User: Which surface of the Paenibacillus SMI1/KNR4 family protein does this nanobody cover?

Target: MSIFTGLQRLQIQAYYDEEFLIEHRFSNGRGFPPSYIDYVKTLGYGRLCGVWNIHIPLGDHPDSWLHRYHDWRAWFDDVLESEEVLQEAALEPDGFPQLLEHAVPFASSEEDDLLVWDIQSPDKRGEFPIYALNLRTWGNFRYAAPDLYSFVEALLDRERVKSILGTHRTPFPYTFEPF

Starting nanobody: QVQLVETGGGLVQPGGSLRLSCTASGFTLEDLDTRWVRQAPGKGLEWLSGIDADDDEITYADSVKGRFTISRDNAKNTLYLQMNSLQPDDTAVYFCAAVRLLLSPRGLPFPINYYWGQGTQVTVSS

The two are predicted to dock like this:
């Protein structure tokens, strides 16, 4: 039983591109991590914990994982092309230079947070470390969780939510609302 | 809490008209790019019309130009789609969408969030 099953509600079967979900490979030859695959199959397209959009494969939809990935990579590539901006990106407390170049963005929030995977650091399960940043205060990366299960747990925890998203943050609601 | 809610769908005869509404809560609709999109049975999403936030430019897809009119009432935080001369091929679920943009450090606009309503069914049949 995963933390995602507690979020499930009766709903109309939502579309997702199962072939892409299972067959897509990143530049390092690895596929999507198991916790993300479980999330897509269990919950689907919707608003997680009040404000979070975990981007899932939706085919040609503008909010589809692939389109959003390209949007966010274009943002990072724009930063990487400007030495002034890049040097001012402190990456504190947990970021490092290679993260900007190889990060795989996969989720955003209504408060301008972005989640990325560090695909160069897979664990034995095939999970990637998750880092969070906020686009309004660009340059601050925080290690958030070792997988998507733990990320959701952190959103609900008074102390962990501040560690991963900033000292002003408070726990999010334990909800999922389909789009 | 950010939400979009569509209303106004229903059953209509060919040649008829409907007015769809999309009311936003938790954000100011005027500040975001807004769109109407539809999905016919067994087909993908089809963009229909939009209003851009920065200059209020209105655009339409060729398939609905001249028949559909998009508008926004900022006081009611509501987007509208007036649909005239409806035909069976217009049968679909109609969605309202909003897109929040953020400027990159170099000033380029990037979509940061999409908000979608749950949709409203429009059926055109005799």
């Amino acid at each position: 039983m995963s933390i995602f099953t507690g979020l499930q509600r009766l709903q109309i079967q939502a579309y997702y591109d199962e072939e892409f979900l299972i067959e897509h490979r990143f530049s390092n030859g690895r596929g999507f991590p198991p916790s993300y695959i479980d999330y897509v199959k269990t919950l689907g397209y919707g608003r997680l914990c009040g404000v979070w959009n975990i981007h899932i494969p939706l085919g040609d939809h503008p909010d589809s994982w692939l389109h959003r990935y390209h949007d966010w990579r274009a943002w990072f590539d724009d930063v990487l092309e400007s030495e002034e901006v890049l040097q001012e990106a402190a990456l504190e407390p947990d970021g490092f230079p290679q993260l900007l170049e190889h990060a795989v963005p996969f989720a955003s929030s209504e408060e301008d947070d972005l989640l990325v995977w560090d695909i160069q650091s897979p664990d034995k399960r095939g999970e990637f470390p998750i880092y969070a940043l906020n686009l309004r205060t660009w340059g601050n990366f925080r290690y958030a969780a070792p997988d998507l299960y733990s990320f959701v747990e952190a959103l609900l925890d008074r102390e962990r939510v501040k560690s991963i998203l900033g000292t002003h943050r408070t726990p999010f609601p334990y909800t999922f609302e389909p789009f | 809490q950010v939400q979009l809610v569509e209303t106004g769908g229903g059953l209509v005869q060919p040649g008829g008209s409907l007015r769809l509404s999309c009311t936003a809560s938790g954000f100011t609709l005027e500040d975001l790019d807004t769109r109407w999109v539809r999905q016919a049975p067994g087909k993908g999403l089809e963009w229909l019309s939009g209003i851009d936030a920065d200059d209020d430019e209105i655009t339409y897809a060729d398939s609905v130009k001249g028949r559909f009119t998009i508008s926004r009432d900022n006081a009611k935080n509501t987007l509208y789609l007036q649909m005239n001369s409806l035909q069976p091929d217009d049968t679909a679920v109609y969605f309202c969408a909003a897109v929040r943009l953020l400027l990159s450090p170099r000033g380029l606009p990037f979509p940061i969030n999409y908000y979608w309503g749950q949709g409203t069914q429009v059926t055109v049949s005799s």

Advisor: It covers a helical face carrying the target's Arg68, Trp72, Trp75 and Asp78, plus neighboring strands and loops, mostly through its CDR3 loop. Numbering is sequential along each chain, with no antibody scheme. All structures and binding effects here are computed estimates, not measurements.

User: What does p.Ser104Phe in CDR3 do?

Advisor: It ranks far worse. The binder's Ser104 rests against target Trp75 and hydrogen-bonds to Asp78. Phenylalanine cannot make that bond and is probably too bulky, and no reliable binding mode emerges.

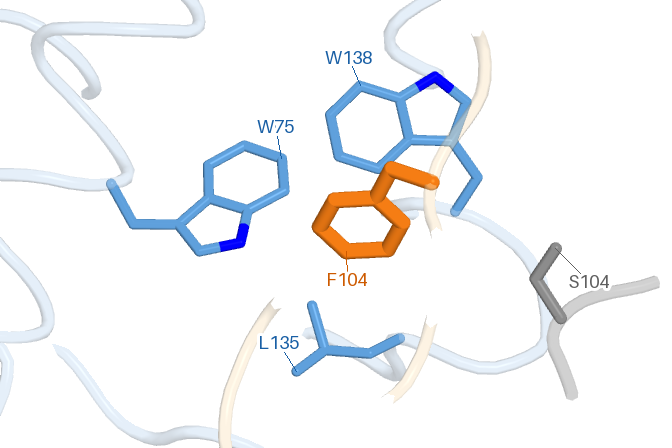
Close-up of p.Ser104Phe, old binder overlaid on the new pose, with the old side chain gray, the new orange, and target Trp75, Leu135 and Trp138 blue. Dashes in these pictures mark polar contacts in a single prediction; the text follows the consensus of the predictions, so the two can differ.

User: And p.Leu103Ala?

Advisor: Predicted binding is essentially unchanged. Leucine and alanine both merely graze target Trp75, suggesting this side chain contributes little. The parent sequence, meaning the best so far, keeps leucine.

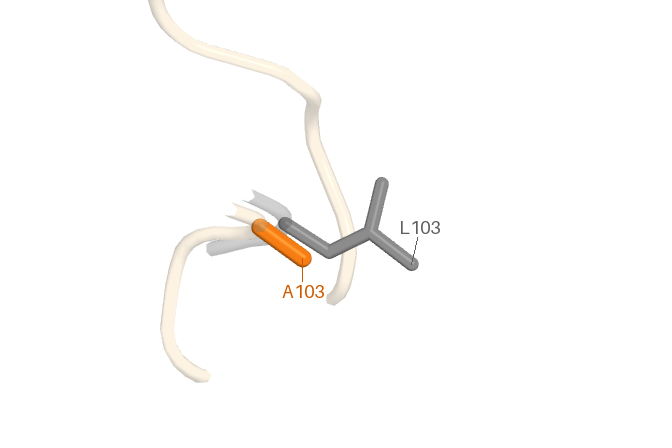
Close-up of p.Leu103Ala, with no target residue near enough to draw.

User: What about p.Arg106Gly, p.Ile112Leu and p.Asn113Gly together?

Advisor: They are predicted to destabilize the complex severely. In the parent sequence, Arg106 forms salt bridges with target Asp78 and Glu81, Ile112 lies against target Trp72, and Asn113 hydrogen-bonds to the target's Ser109 backbone. The glycines remove side chains and may loosen the loop, but the new pose is uncertain.

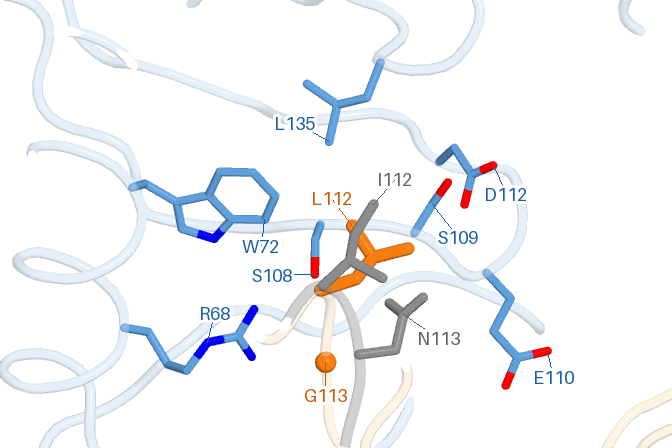
Changes p.Ile112Leu and p.Asn113Gly beside target Trp72, Ser109 and Asp112.

User: How do p.Arg100Leu, p.Phe110Met and p.Tyr114Arg fare?

Advisor: This design ranks far worse, without a dependable pose. It gives up Arg100's salt bridge to target Asp112, Phe110's ring against target Ala74 and Trp75, and Tyr114's ring against target Pro62, Asp63 and Arg68. Any of these losses could matter.

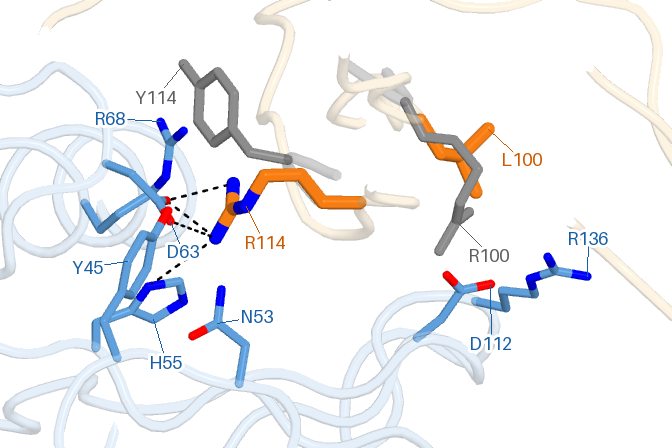
Changes p.Tyr114Arg and p.Arg100Leu with target Asp63, Arg68 and Asp112.

User: What of p.Pro105Gln, p.Arg106Val and p.Ile112Val?

Advisor: Predicted binding is greatly reduced. The binder's Pro105 normally meets target Trp75, Val79 and Val85, a hydrophobic patch that may suit polar glutamine poorly. The binder also loses Arg106's charge and a methyl group at 112. The resulting placement is unreliable, and the effects cannot be separated.

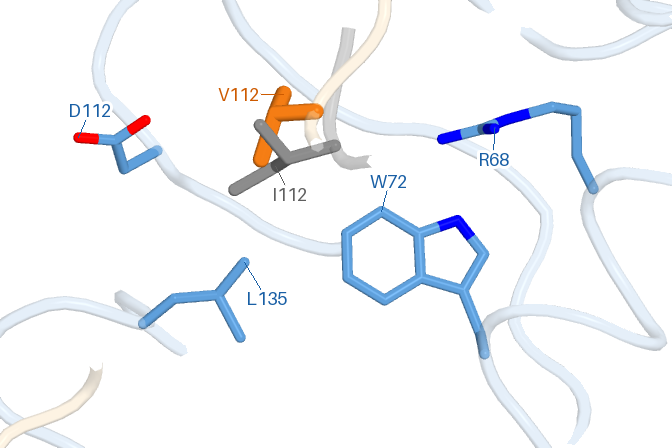
Change p.Ile112Val among target Arg68, Trp72 and Leu135.

User: And p.Pro111Arg, p.Ile112Leu and p.Tyr114His?

Advisor: They are predicted to be very damaging. In the parent sequence, all three positions engage target Arg68, with Pro111 and Ile112 using backbone hydrogen bonds. Replacing rigid proline with a positive residue might disturb that arrangement, though there is no trustworthy pose to confirm it.

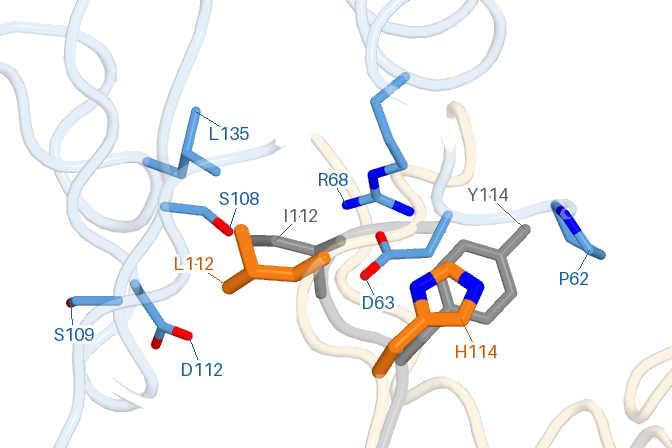
Changes p.Ile112Leu and p.Tyr114His near target Pro62, Asp63 and Arg68.

User: What does p.Tyr114Asn do alone?

Advisor: It ranks worse, and its docking is uncertain. Small, polar asparagine probably cannot replace tyrosine's broad contact with target Pro62, Asp63 and Arg68.

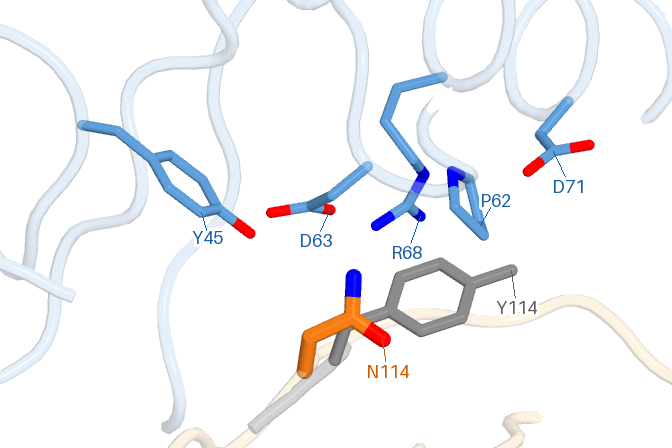
Change p.Tyr114Asn with target Pro62, Asp63 and Arg68.

User: How about p.Ser104Leu with p.Pro105Tyr?

Advisor: The pair is predicted to destabilize the complex strongly, leaving no convincing pose. Two compact binder residues against target Trp75 become large, and the hydroxyl that bonds to target Asp78 disappears. As with phenylalanine at 104, crowding is plausible.

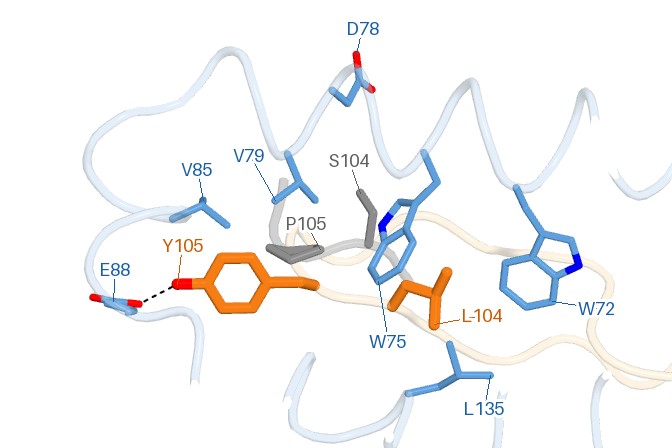
Changes p.Pro105Tyr and p.Ser104Leu beside target Trp75, Asp78 and Val79.

User: And p.Arg106Pro with p.Tyr114His?

Advisor: The design ranks far worse, so the starting nanobody remains the parent sequence. Proline cannot form salt bridges with target Asp78 and Glu81 and restricts the backbone, while histidine offers target Pro62 a smaller ring. With the pose unresolved, either explanation is tentative.

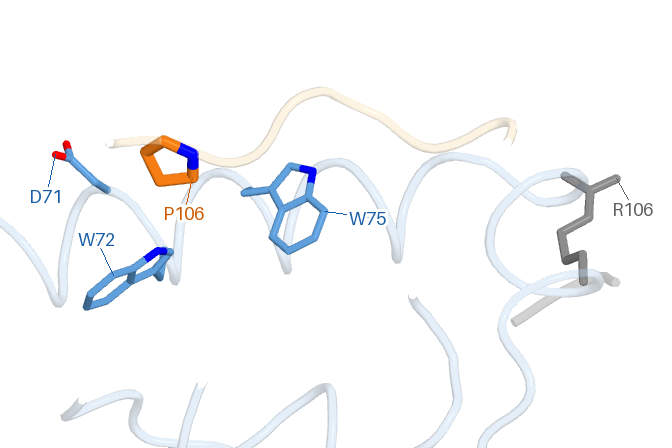
Change p.Arg106Pro, old binder overlaid on the new pose, with target Asp71, Trp72 and Trp75.

User: What about p.Leu108Arg with p.Ile112Val?

Advisor: Predicted binding is improved, and this becomes the parent sequence. The binder's Leu108 hardly reaches target Asp78, whereas arginine forms a salt bridge with it. Val112 keeps the backbone bond to target Arg68 and the contact with Trp72, but no longer packs against Asp112. Hydrogen bonds to the target's Ser109 and Glu110 backbones are lost elsewhere. The new salt bridge may outweigh these losses, although neither change is tested alone.

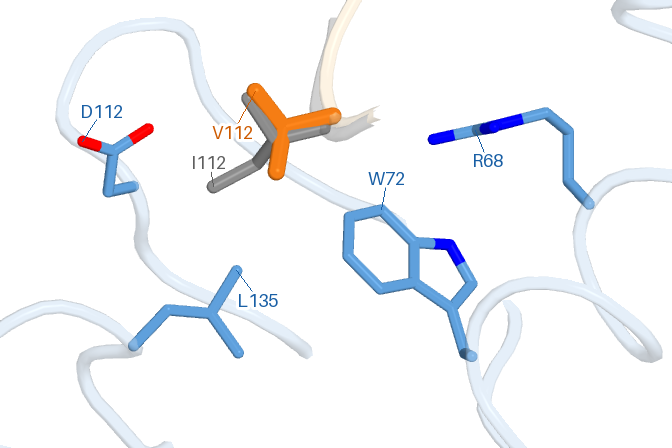
Change p.Ile112Val with target Arg68, Trp72 and Asp112.

User: What does p.Pro111Tyr do?

Advisor: It is predicted to be damaging. The binder's Pro111 sits against target Asp71 and makes a backbone hydrogen bond to Arg68. Tyrosine loses both and only brushes target Arg68 and Trp72, suggesting proline holds the loop in a useful shape.

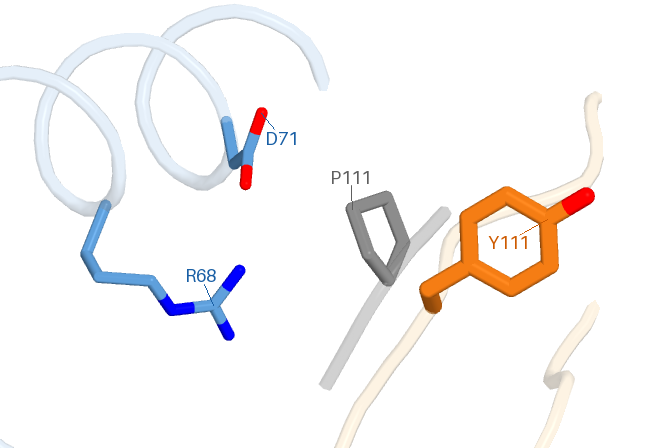
Change p.Pro111Tyr beside target Arg68 and Asp71.

User: And p.Leu102Tyr with p.Phe110Val?

Advisor: This design ranks worse. The binder's Leu102 contacts target Asp112, Leu135 and Arg136, while tyrosine retains only Leu135. Valine at 110 keeps target Trp75 but trades Ala74 and Asp78 for Asp71 and Trp72, perhaps covering the helix less well than a ring does.

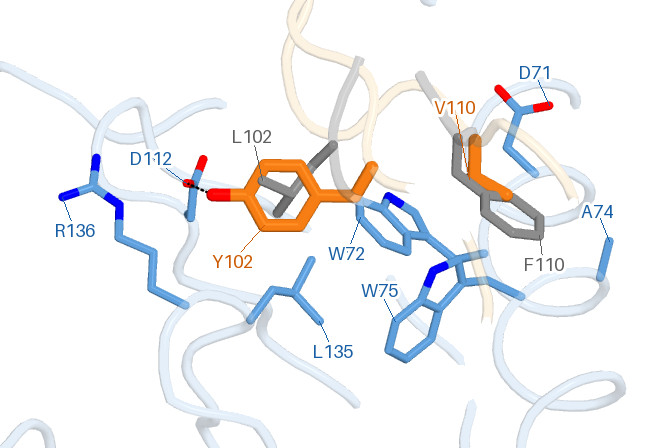
Changes p.Leu102Tyr and p.Phe110Val among target Trp72, Trp75 and Leu135.

User: How do p.Arg100Tyr, p.Ser104Thr and p.Phe110Tyr fare?

Advisor: Predicted binding is sharply reduced, and the nanobody cannot be placed with confidence. Removing binder Arg100 relieves a like-charge pairing with target Arg136 but sacrifices the salt bridge to Asp112. The added methyl at 104 and hydroxyl at 110 may also fit poorly around target Trp75.

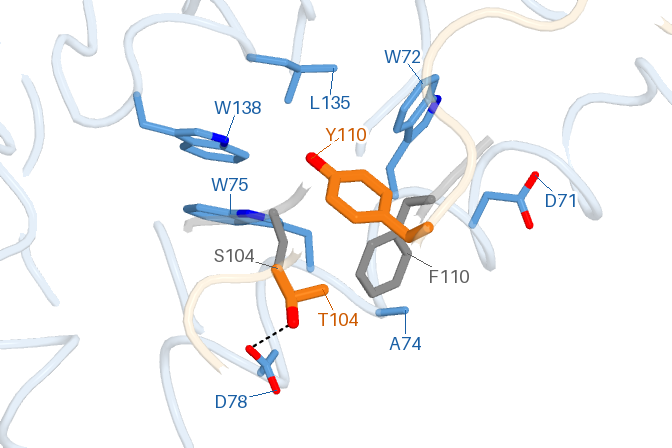
Changes p.Phe110Tyr and p.Ser104Thr near target Ala74, Trp75 and Asp78.

User: What of p.Val99Ile, p.Arg106Gly and p.Asn113Ile?

Advisor: Together they are predicted to stabilize the complex, and all are carried forward. The binder's Asn113 now only skims the target, whereas isoleucine packs against target Arg47, Ser109 and Glu110, plausibly using their nonpolar portions. Binder Val112 switches its backbone bond from target Arg68 to Ser108, and binder Tyr114 gains one to target Arg47.

Glycine at 106 loses the salt bridges to target Asp78 and Glu81, perhaps affordable with binder Arg108 present. Neither residue at 99 makes a consistent contact. No single change can take the credit.

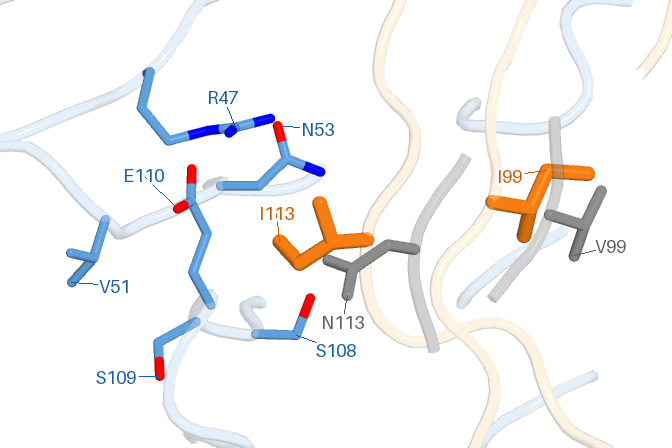
Changes p.Asn113Ile and p.Val99Ile with target Arg47, Ser109 and Glu110.

User: And the reversal, p.Val112Ile?

Advisor: It is predicted to be tolerated, ranking about the same, and the parent sequence keeps valine. Both residues contact target Trp72 and Leu135. The pose shifts and the backbone bond to target Ser108 disappears, possibly offset by new framework contacts with target Pro62.

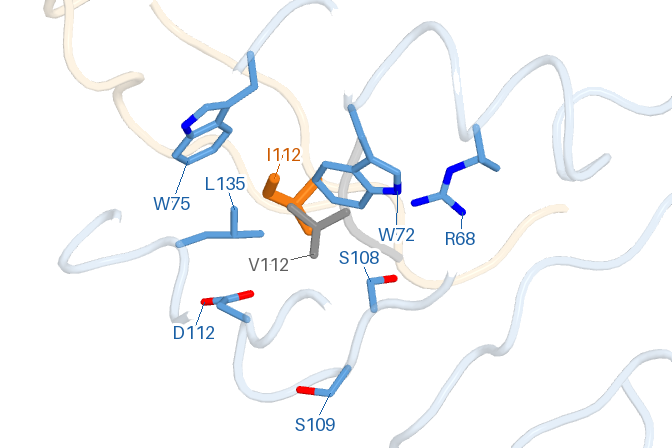
Change p.Val112Ile among target Trp72, Ser108 and Leu135.

User: What about p.Leu101Met?

Advisor: It ranks better and joins the parent sequence. Neither side chain touches the target steadily, so direct contacts do not explain the gain. Binder Arg108 adds a hydrogen bond to the target's Ala74 backbone, and binder Pro111 regains target Asp71, hinting at an effect on loop shape.

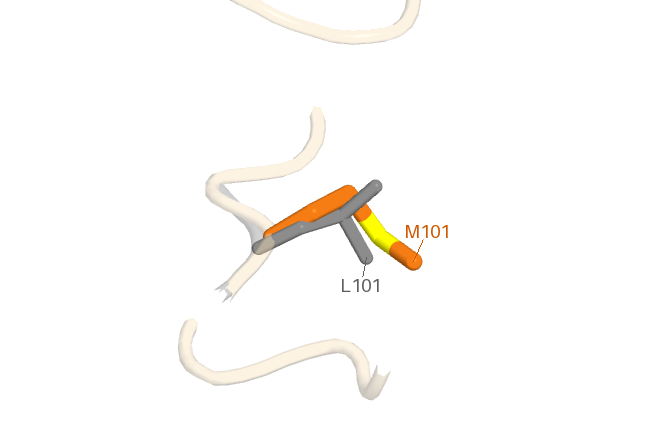
Change p.Leu101Met, with no target residue near enough to draw.

User: And p.Arg100Ile, p.Phe110Met and p.Tyr115Ile?

Advisor: They are predicted to be highly damaging. Binder positions 100 and 115 keep similar contacts, but methionine at 110 leaves target Asp71 and Ala74, touching Trp75 and Leu135. The pose shifts, separating binder Ser104 from target Asp78 and binder Pro105 from target Trp75. Losing the phenyl ring is a plausible cause, though not an isolated one.

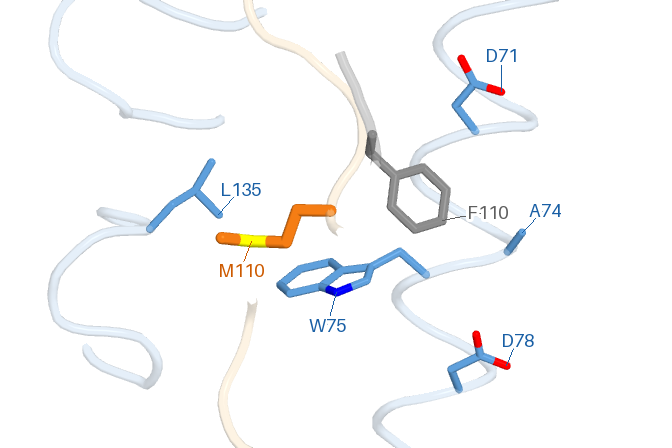
Change p.Phe110Met beside target Ala74, Trp75 and Leu135.

User: Which design ranks best overall?

Advisor: The one combining p.Val99Ile, p.Leu101Met, p.Arg106Gly, p.Leu108Arg, p.Ile112Val and p.Asn113Ile. It ranks far better than the start, with a confidently predicted interface.

Its sequence: QVQLVETGGGLVQPGGSLRLSCTASGFTLEDLDTRWVRQAPGKGLEWLSGIDADDDEITYADSVKGRFTISRDNAKNTLYLQMNSLQPDDTAVYFCAAIRMLLSPGGRPFPVIYYWGQGTQVTVSS

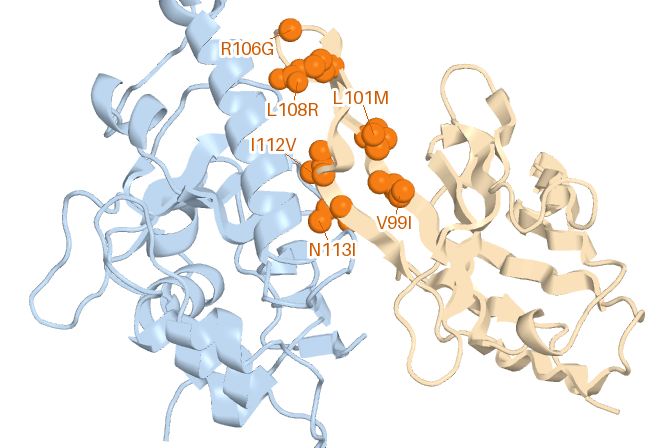
The whole final complex, target pale blue and binder pale orange, with side chains that differ from the start as orange spheres.

User: What does this target want from a binder?

Advisor: The predictions favor a CDR3 fitted closely to the target helix around Trp75 and Asp78. On the binder, that means a small hydrogen-bonding serine at 104, prolines at 105 and 111, a positive arginine at 108 and phenylalanine at 110. Valine or isoleucine at 112 covers target Trp72 and Leu135, with binder Leu102 also meeting Leu135. Isoleucine at 113 and tyrosine at 114 extend the interface toward target Arg47 and Pro62, while framework Trp116 meets target Tyr45. Methionine at 101 appears to help indirectly.

The predictions disfavor bulk at binder position 104, tyrosine at 111 and asparagine at 114. Designs replacing binder Arg100, Pro105 or Phe110 also rank worse, but that evidence, like the support for Arg108 and Ile113, comes only from combined changes.